Student: The target is 50S ribosomal protein L31e from unclassified Candidatus Bathyarchaeota: MSLVMVRIPKKIAKQWVLRHEKDGLDEYNISIFLKLQYELKNYELTPERLLLFTMHFQKRGGQPMRAKLWVRERKINDVVELILIRAHAEPL

The starting nanobody, numbered sequentially along its chain, is: QVQLVESGGGLVQVGGSLRLSCVVSGSSSDPLLIGWYRQAPGKRREMVADILDDGDANYAGSVKGRFTISRDNAKKTSYLQMNNVKPEDTGVYYCRLLDYDVYWGQGTQVTVSS

Every structure and binding outcome here is a prediction from modelling, not a measurement.

The first round makes V102E in the binder's CDR3, where the valine has no steady target contact. Is that neutral for binding?

Tutor: No, it is predicted to help, and this design becomes the template. The glutamate makes no steady contact either, so contacts don't explain the gain. Its negative charge may suit the target's many basic residues.

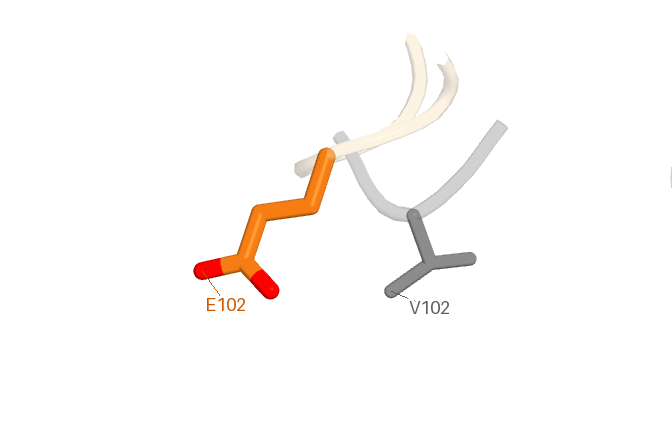
V102E has no target residue near enough to draw; close-ups show old side chains in gray, new ones in orange and target residues in blue. The close-ups each come from a single predicted structure, whose polar contacts are dashed; a bond that most other predictions lack is treated as absent in the text.

Student: Next comes S28I+D30T+E102V. In CDR1, S28 makes no steady contact and D30 grazes target K11, while CDR3's E102 reverts to valine. Would this bind differently from the template?

Tutor: Yes, more weakly in the prediction, so the template stays. I28 and T30 make no steady contact, V102 brushes target R86, and binder D101 loses its salt bridge to that arginine. Removing two negative charges may be the cost.

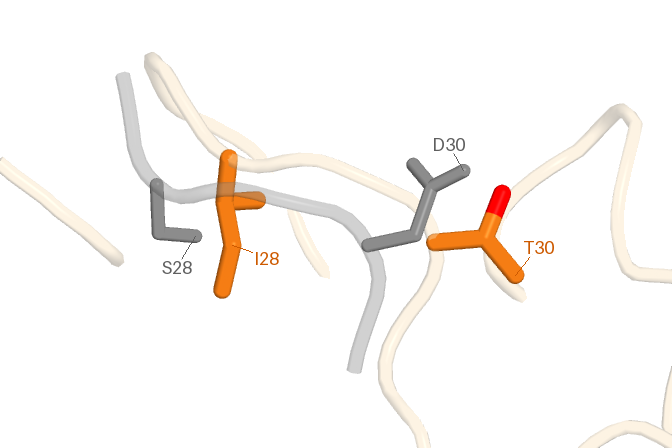
D30T and S28I are shown, with no target residue close enough to include.

Student: Take P31M+D53N+Y100D. CDR1's P31 brushes target K11, CDR2's D53 forms a salt bridge with target R7, and CDR3's Y100 lies against K11 and hydrogen-bonds to it. Would binding suffer?

Tutor: Yes, predicted binding falls sharply. M31 has no steady contact, N53 only grazes R7, and D100 touches K11 without the hydrogen bond. Binder L33 and D99 also lose contact with target I85. The missing salt bridge and aromatic ring are both plausible causes.

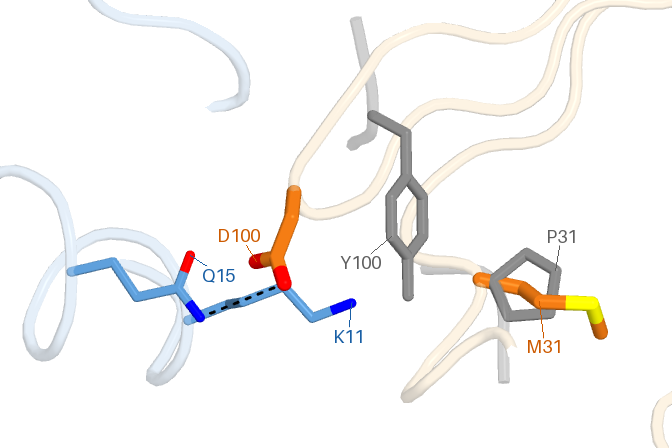
Y100D and P31M appear with target K11 and Q15, the old binder laid onto the new pose.

Student: CDR3's L98 rests against target E48 and has a backbone hydrogen bond with target R86. What would you expect from L98W?

Tutor: Expect roughly unchanged binding, so it isn't kept. The larger ring reaches target E48, L50, W70, I85 and R86. However, salt bridges from binder D56 to target R74 and binder D101 to R86 disappear, perhaps cancelling the extra packing.

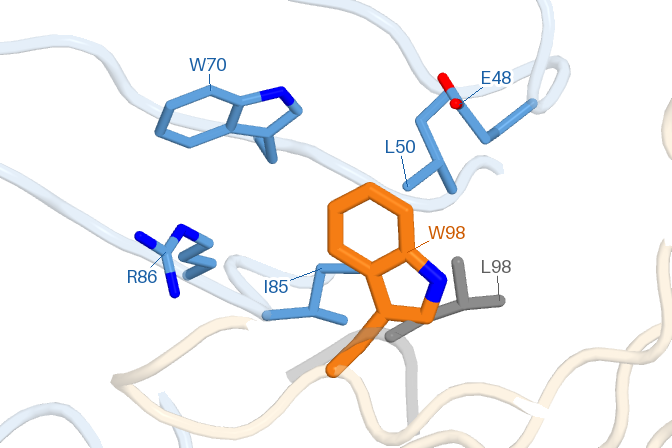
L98W is shown among target E48, L50, W70, I85 and R86.

Student: Consider D56W+R96F+Y100F. CDR2's D56 forms salt bridges with target R72 and R74, plus a backbone hydrogen bond with R72. CDR3's R96 pairs with target E48 but sits near the like-charged target R86, and Y100 hydrogen-bonds to target K11. Does this raise, lower or preserve binding?

Tutor: It lowers predicted binding greatly, leaving no reliable pose. Two charges and a hydroxyl go at once, which probably strips away too many polar contacts, though no single change can be blamed.

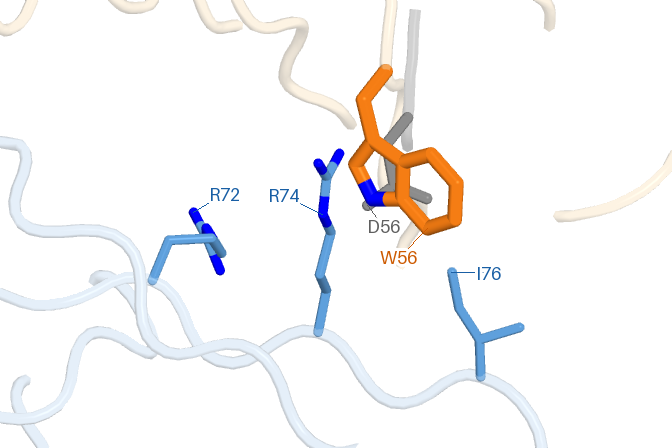
D56W is drawn beside target R72, R74 and I76.

Student: Could you say whether L52F+D54G+D99S is favourable? In CDR2, L52 nestles against target R72 and I83, and D54 pairs with target R74. CDR3's D99 pairs with target K11 and touches target I85.

Tutor: It is predicted to be very unfavourable, and the binder cannot be placed with confidence. Two acids lose their charge while a bulkier ring replaces the leucine, and any of these could contribute.

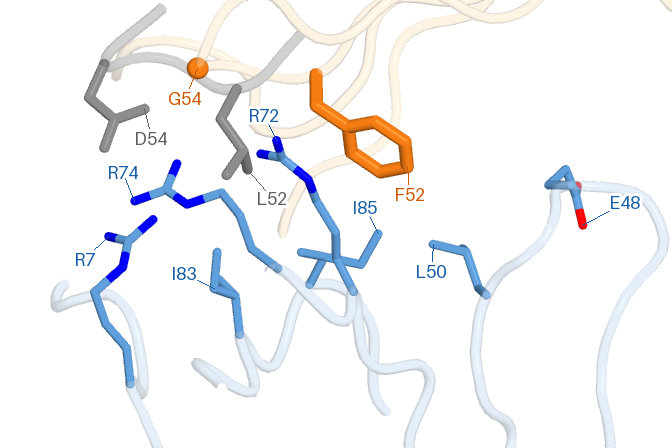
L52F and D54G are shown with target residues including R7, R72, R74 and I83.

Student: Is D99E alone, at that same contact with target K11 and I85, a neutral change?

Tutor: Yes, it is predicted to be neutral, and the template keeps aspartate. Glutamate retains the K11 salt bridge, although it leaves I85 and binder Y100 loses touch with K11. Either acid seems able to reach the flexible lysine.

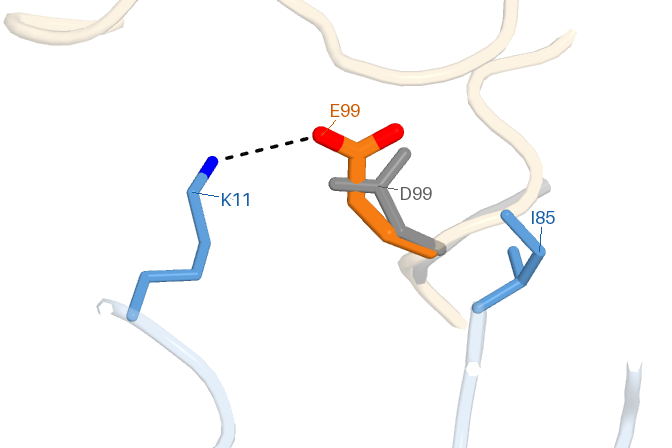
D99E is drawn with target K11 and I85.

Student: Now D53T+D54N+N58R, all in CDR2. The aspartates pair with target R7 and R74 respectively, and N58 leans on target R72. Would binding be any different?

Tutor: Yes, it is modelled as far weaker, with no dependable pose. The loop loses two negative charges and gains a positive one while facing several arginines, which probably spoils the charge match.

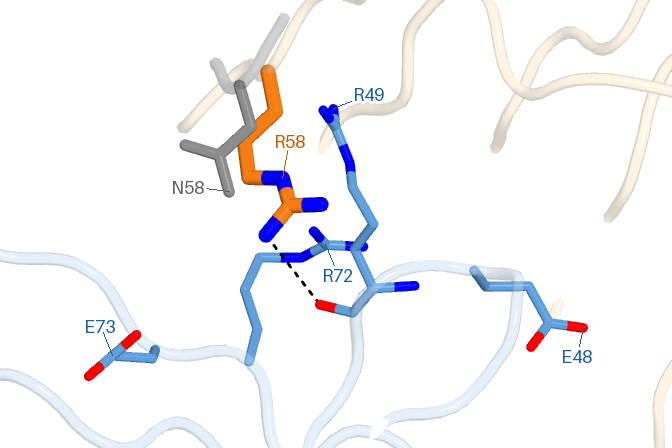
N58R appears near target E48, R49, R72 and E73.

Student: If D53E were made, lengthening the acid that pairs with target R7, would binding suffer?

Tutor: No, predicted binding holds steady, and the template is unchanged. The salt bridge survives, suggesting that charge matters more than length here.

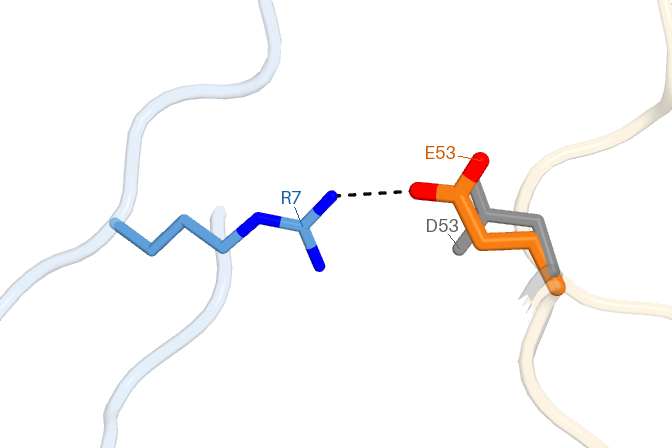
D53E is shown with target R7.

Student: CDR1's L33 sits against target R72 and I85. What would you expect from L33Q?

Tutor: Expect much weaker binding; the modelling finds no convincing pose. Leucine can cover isoleucine and the nonpolar stem of arginine, whereas glutamine would probably bury a polar amide there.

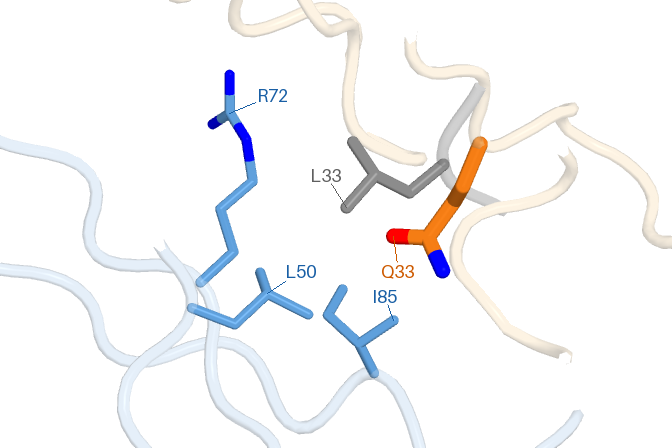
L33Q, laid onto the earlier pose, is shown with target L50, R72 and I85.

Student: Consider R96D, reversing the charge that pairs with target E48 and lies near target R86. Does it raise, lower or preserve binding?

Tutor: It lowers predicted binding severely, and the pose becomes uncertain. Aspartate might seem a good match for R86, but it would also face E48, and that repulsion may dominate.

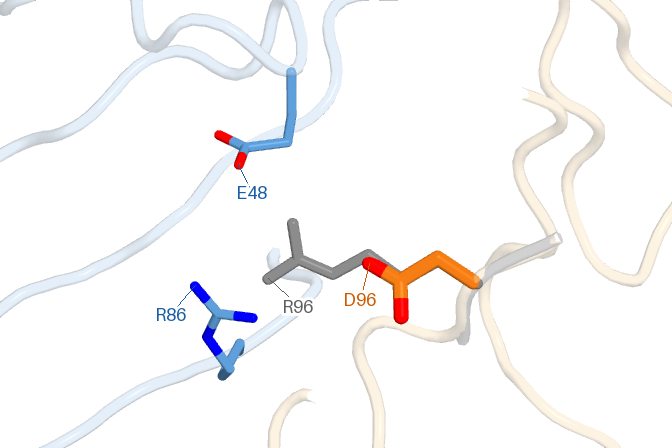
R96D, laid onto the earlier pose, appears with target E48 and R86.

Student: Is D56Q favourable? That aspartate engages both R72 and R74 on the target.

Tutor: No, the prediction is strongly unfavourable, with no trustworthy pose. Glutamine can hydrogen-bond but cannot form salt bridges. This lone change suggests that a short acid suits the arginine pair, and could also account for the result with tryptophan here.

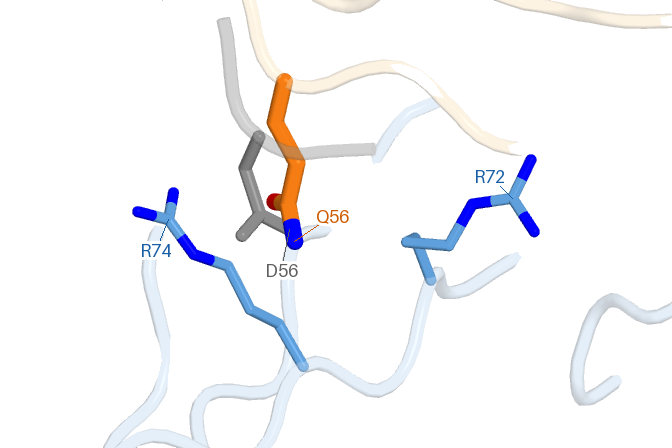
D56Q is drawn beside target R72 and R74.

Student: The next round combines N58R+R96G+L98W. N58 touches target R72, R96 pairs with target E48 near target R86, and L98 contacts both E48 and R86. Is the combination neutral?

Tutor: No, it is predicted to be beneficial and becomes the template. R58 lies along target R49 and R72 and hydrogen-bonds to the R49 backbone, despite the like charges. G96 makes no steady contact, while W98 covers target E48, L50, I85 and R86. Framework M47 gains a backbone hydrogen bond with target P47, though binder Y100 leaves target K11.

Since L98W alone was neutral, glycine may make room for the ring or relieve repulsion from R86, but the credit belongs to the set. Evidently the salt bridge from position 96 is dispensable in this setting.

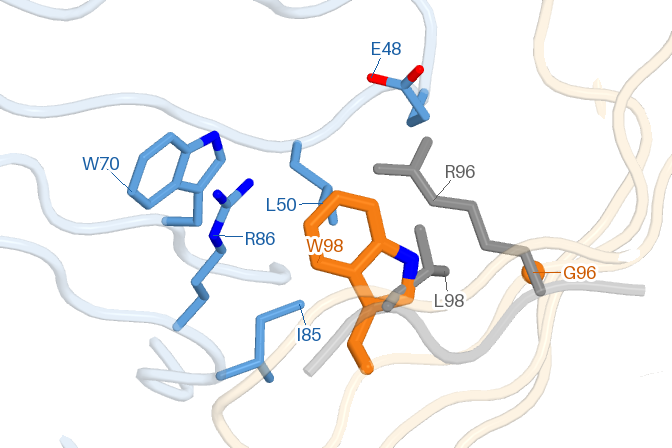
L98W and R96G are shown with target E48, L50, W70, I85 and R86.

Student: In this template, CDR1's P31 has no steady target contact. Would P31M alone make it bind differently?

Tutor: Yes, more strongly according to the prediction, so it is carried forward. Methionine has no steady contact either, and the contacts don't explain the gain. Removing proline may let the loop settle differently. This hints that the earlier loss with P31M came from its companions, although the template differed.

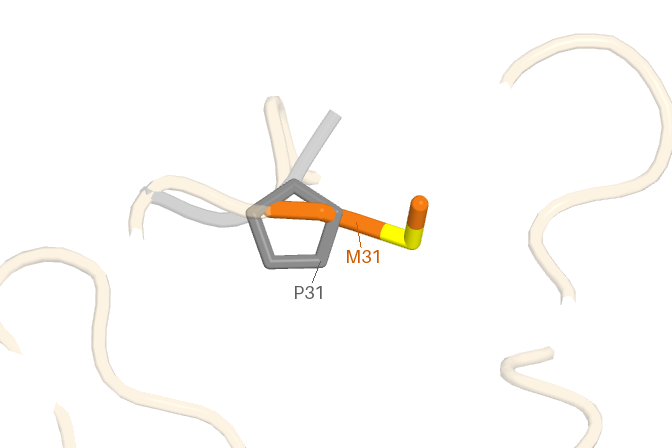
P31M is shown, with no target residue within drawing range.

Student: CDR2's L52 now touches target R72, R74 and I83. If L52W were made, would binding suffer?

Tutor: Yes, heavily in the prediction, and no credible pose emerges. The space probably fits leucine but not a large ring, consistent with the earlier combination containing phenylalanine.

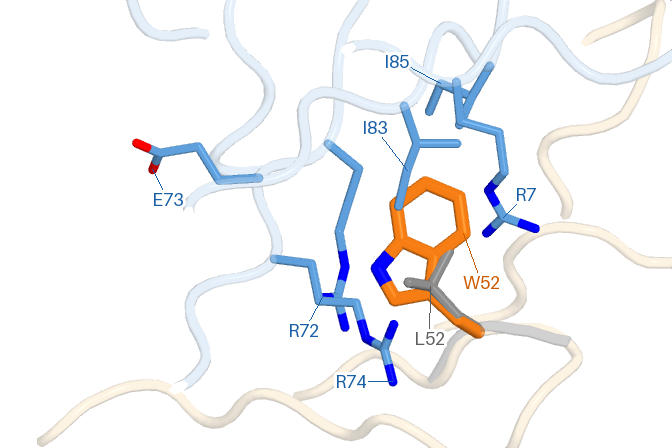
L52W, laid onto the earlier pose, appears with target residues including R72, R74 and I83.

Student: What would you expect from D53N+R58P+D99G? The aspartates pair with target R7 and K11 respectively, while R58 contacts target R49 and R72.

Tutor: Expect far weaker binding, with no well-defined placement. The changes remove two salt-bridging acids and the side chain that reaches the R49 backbone, and proline may also distort CDR2. Their effects can't be separated.

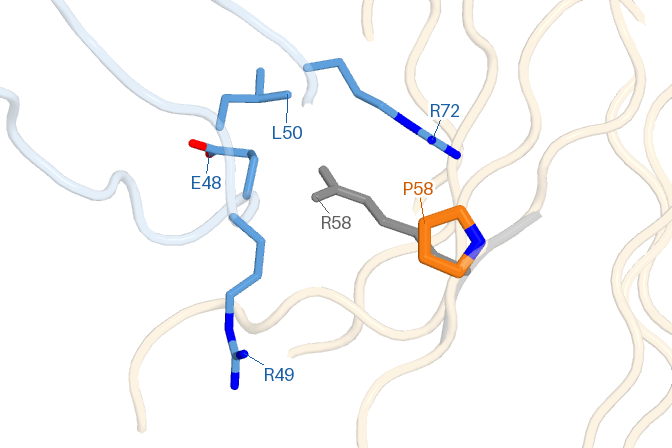
R58P, laid onto the earlier pose, is drawn with target E48, R49, L50 and R72.

Student: Consider L32D in CDR1, where leucine rests on target P9 and I85. Does it raise, lower or preserve binding?

Tutor: It lowers computed binding drastically, leaving the pose unresolved. Although the target is rich in positive charge, this patch is nonpolar, and burying a carboxylate against it is probably costly.

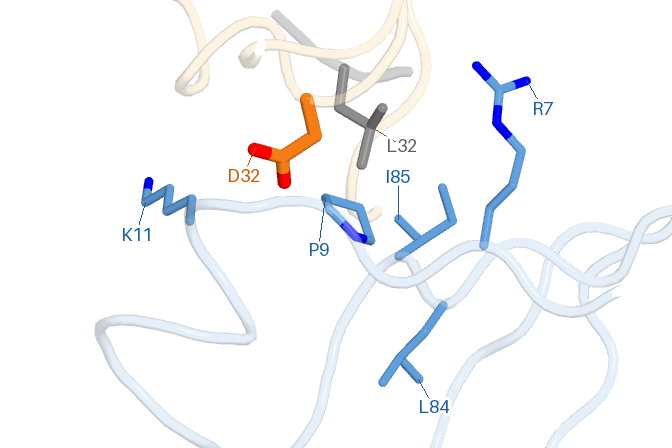
L32D is shown with target R7, P9, K11, L84 and I85.

Student: Which design is best overall?

Tutor: The one carrying P31M+N58R+R96G+L98W+V102E, which has a confident modelled interface and is predicted to bind far better than the start: QVQLVESGGGLVQVGGSLRLSCVVSGSSSDMLLIGWYRQAPGKRREMVADILDDGDARYAGSVKGRFTISRDNAKKTSYLQMNNVKPEDTGVYYCGLWDYDEYWGQGTQVTVSS

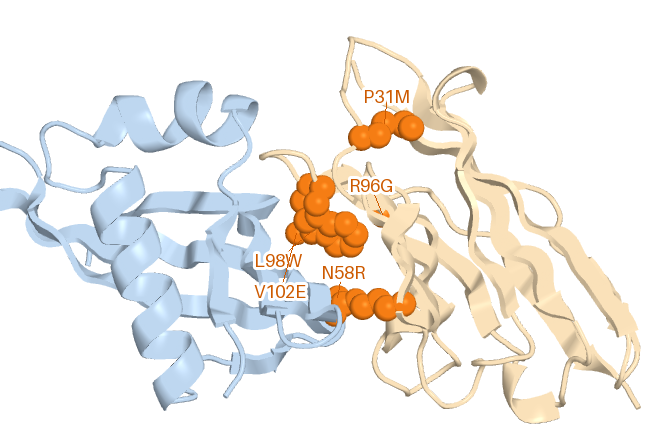
The final complex shows the target in pale blue, the binder in pale orange and the changed side chains as orange spheres.

Student: What does this target want from a binder?

Tutor: The predictions favor acids facing its basic residues. Binder D50 and D56 pair with target R72, D53 with R7, D54 with R74, D99 with K11 and, in the final model, E102 with R86. Glutamate also serves at binder positions 53 and 99, and position 56 has the clearest individual case for keeping its acid.

They also favor leucines at binder positions 32, 33 and 52, against the target's P9, I85, I83 and arginine stems. Binder W98 covers target E48, L50, I85 and R86, and is favored together with G96 and R58. Binder Y100 ends up against target I12, Q15 and W16, hydrogen-bonding to R19 and the I85 backbone. Binder M31 helps without any steady contact.

The things to avoid, by these predictions, are polar or charged replacements at binder positions 32 and 33, a large ring at 52, an acid at 96 facing target E48, and loss of the acids that meet the target's arginines.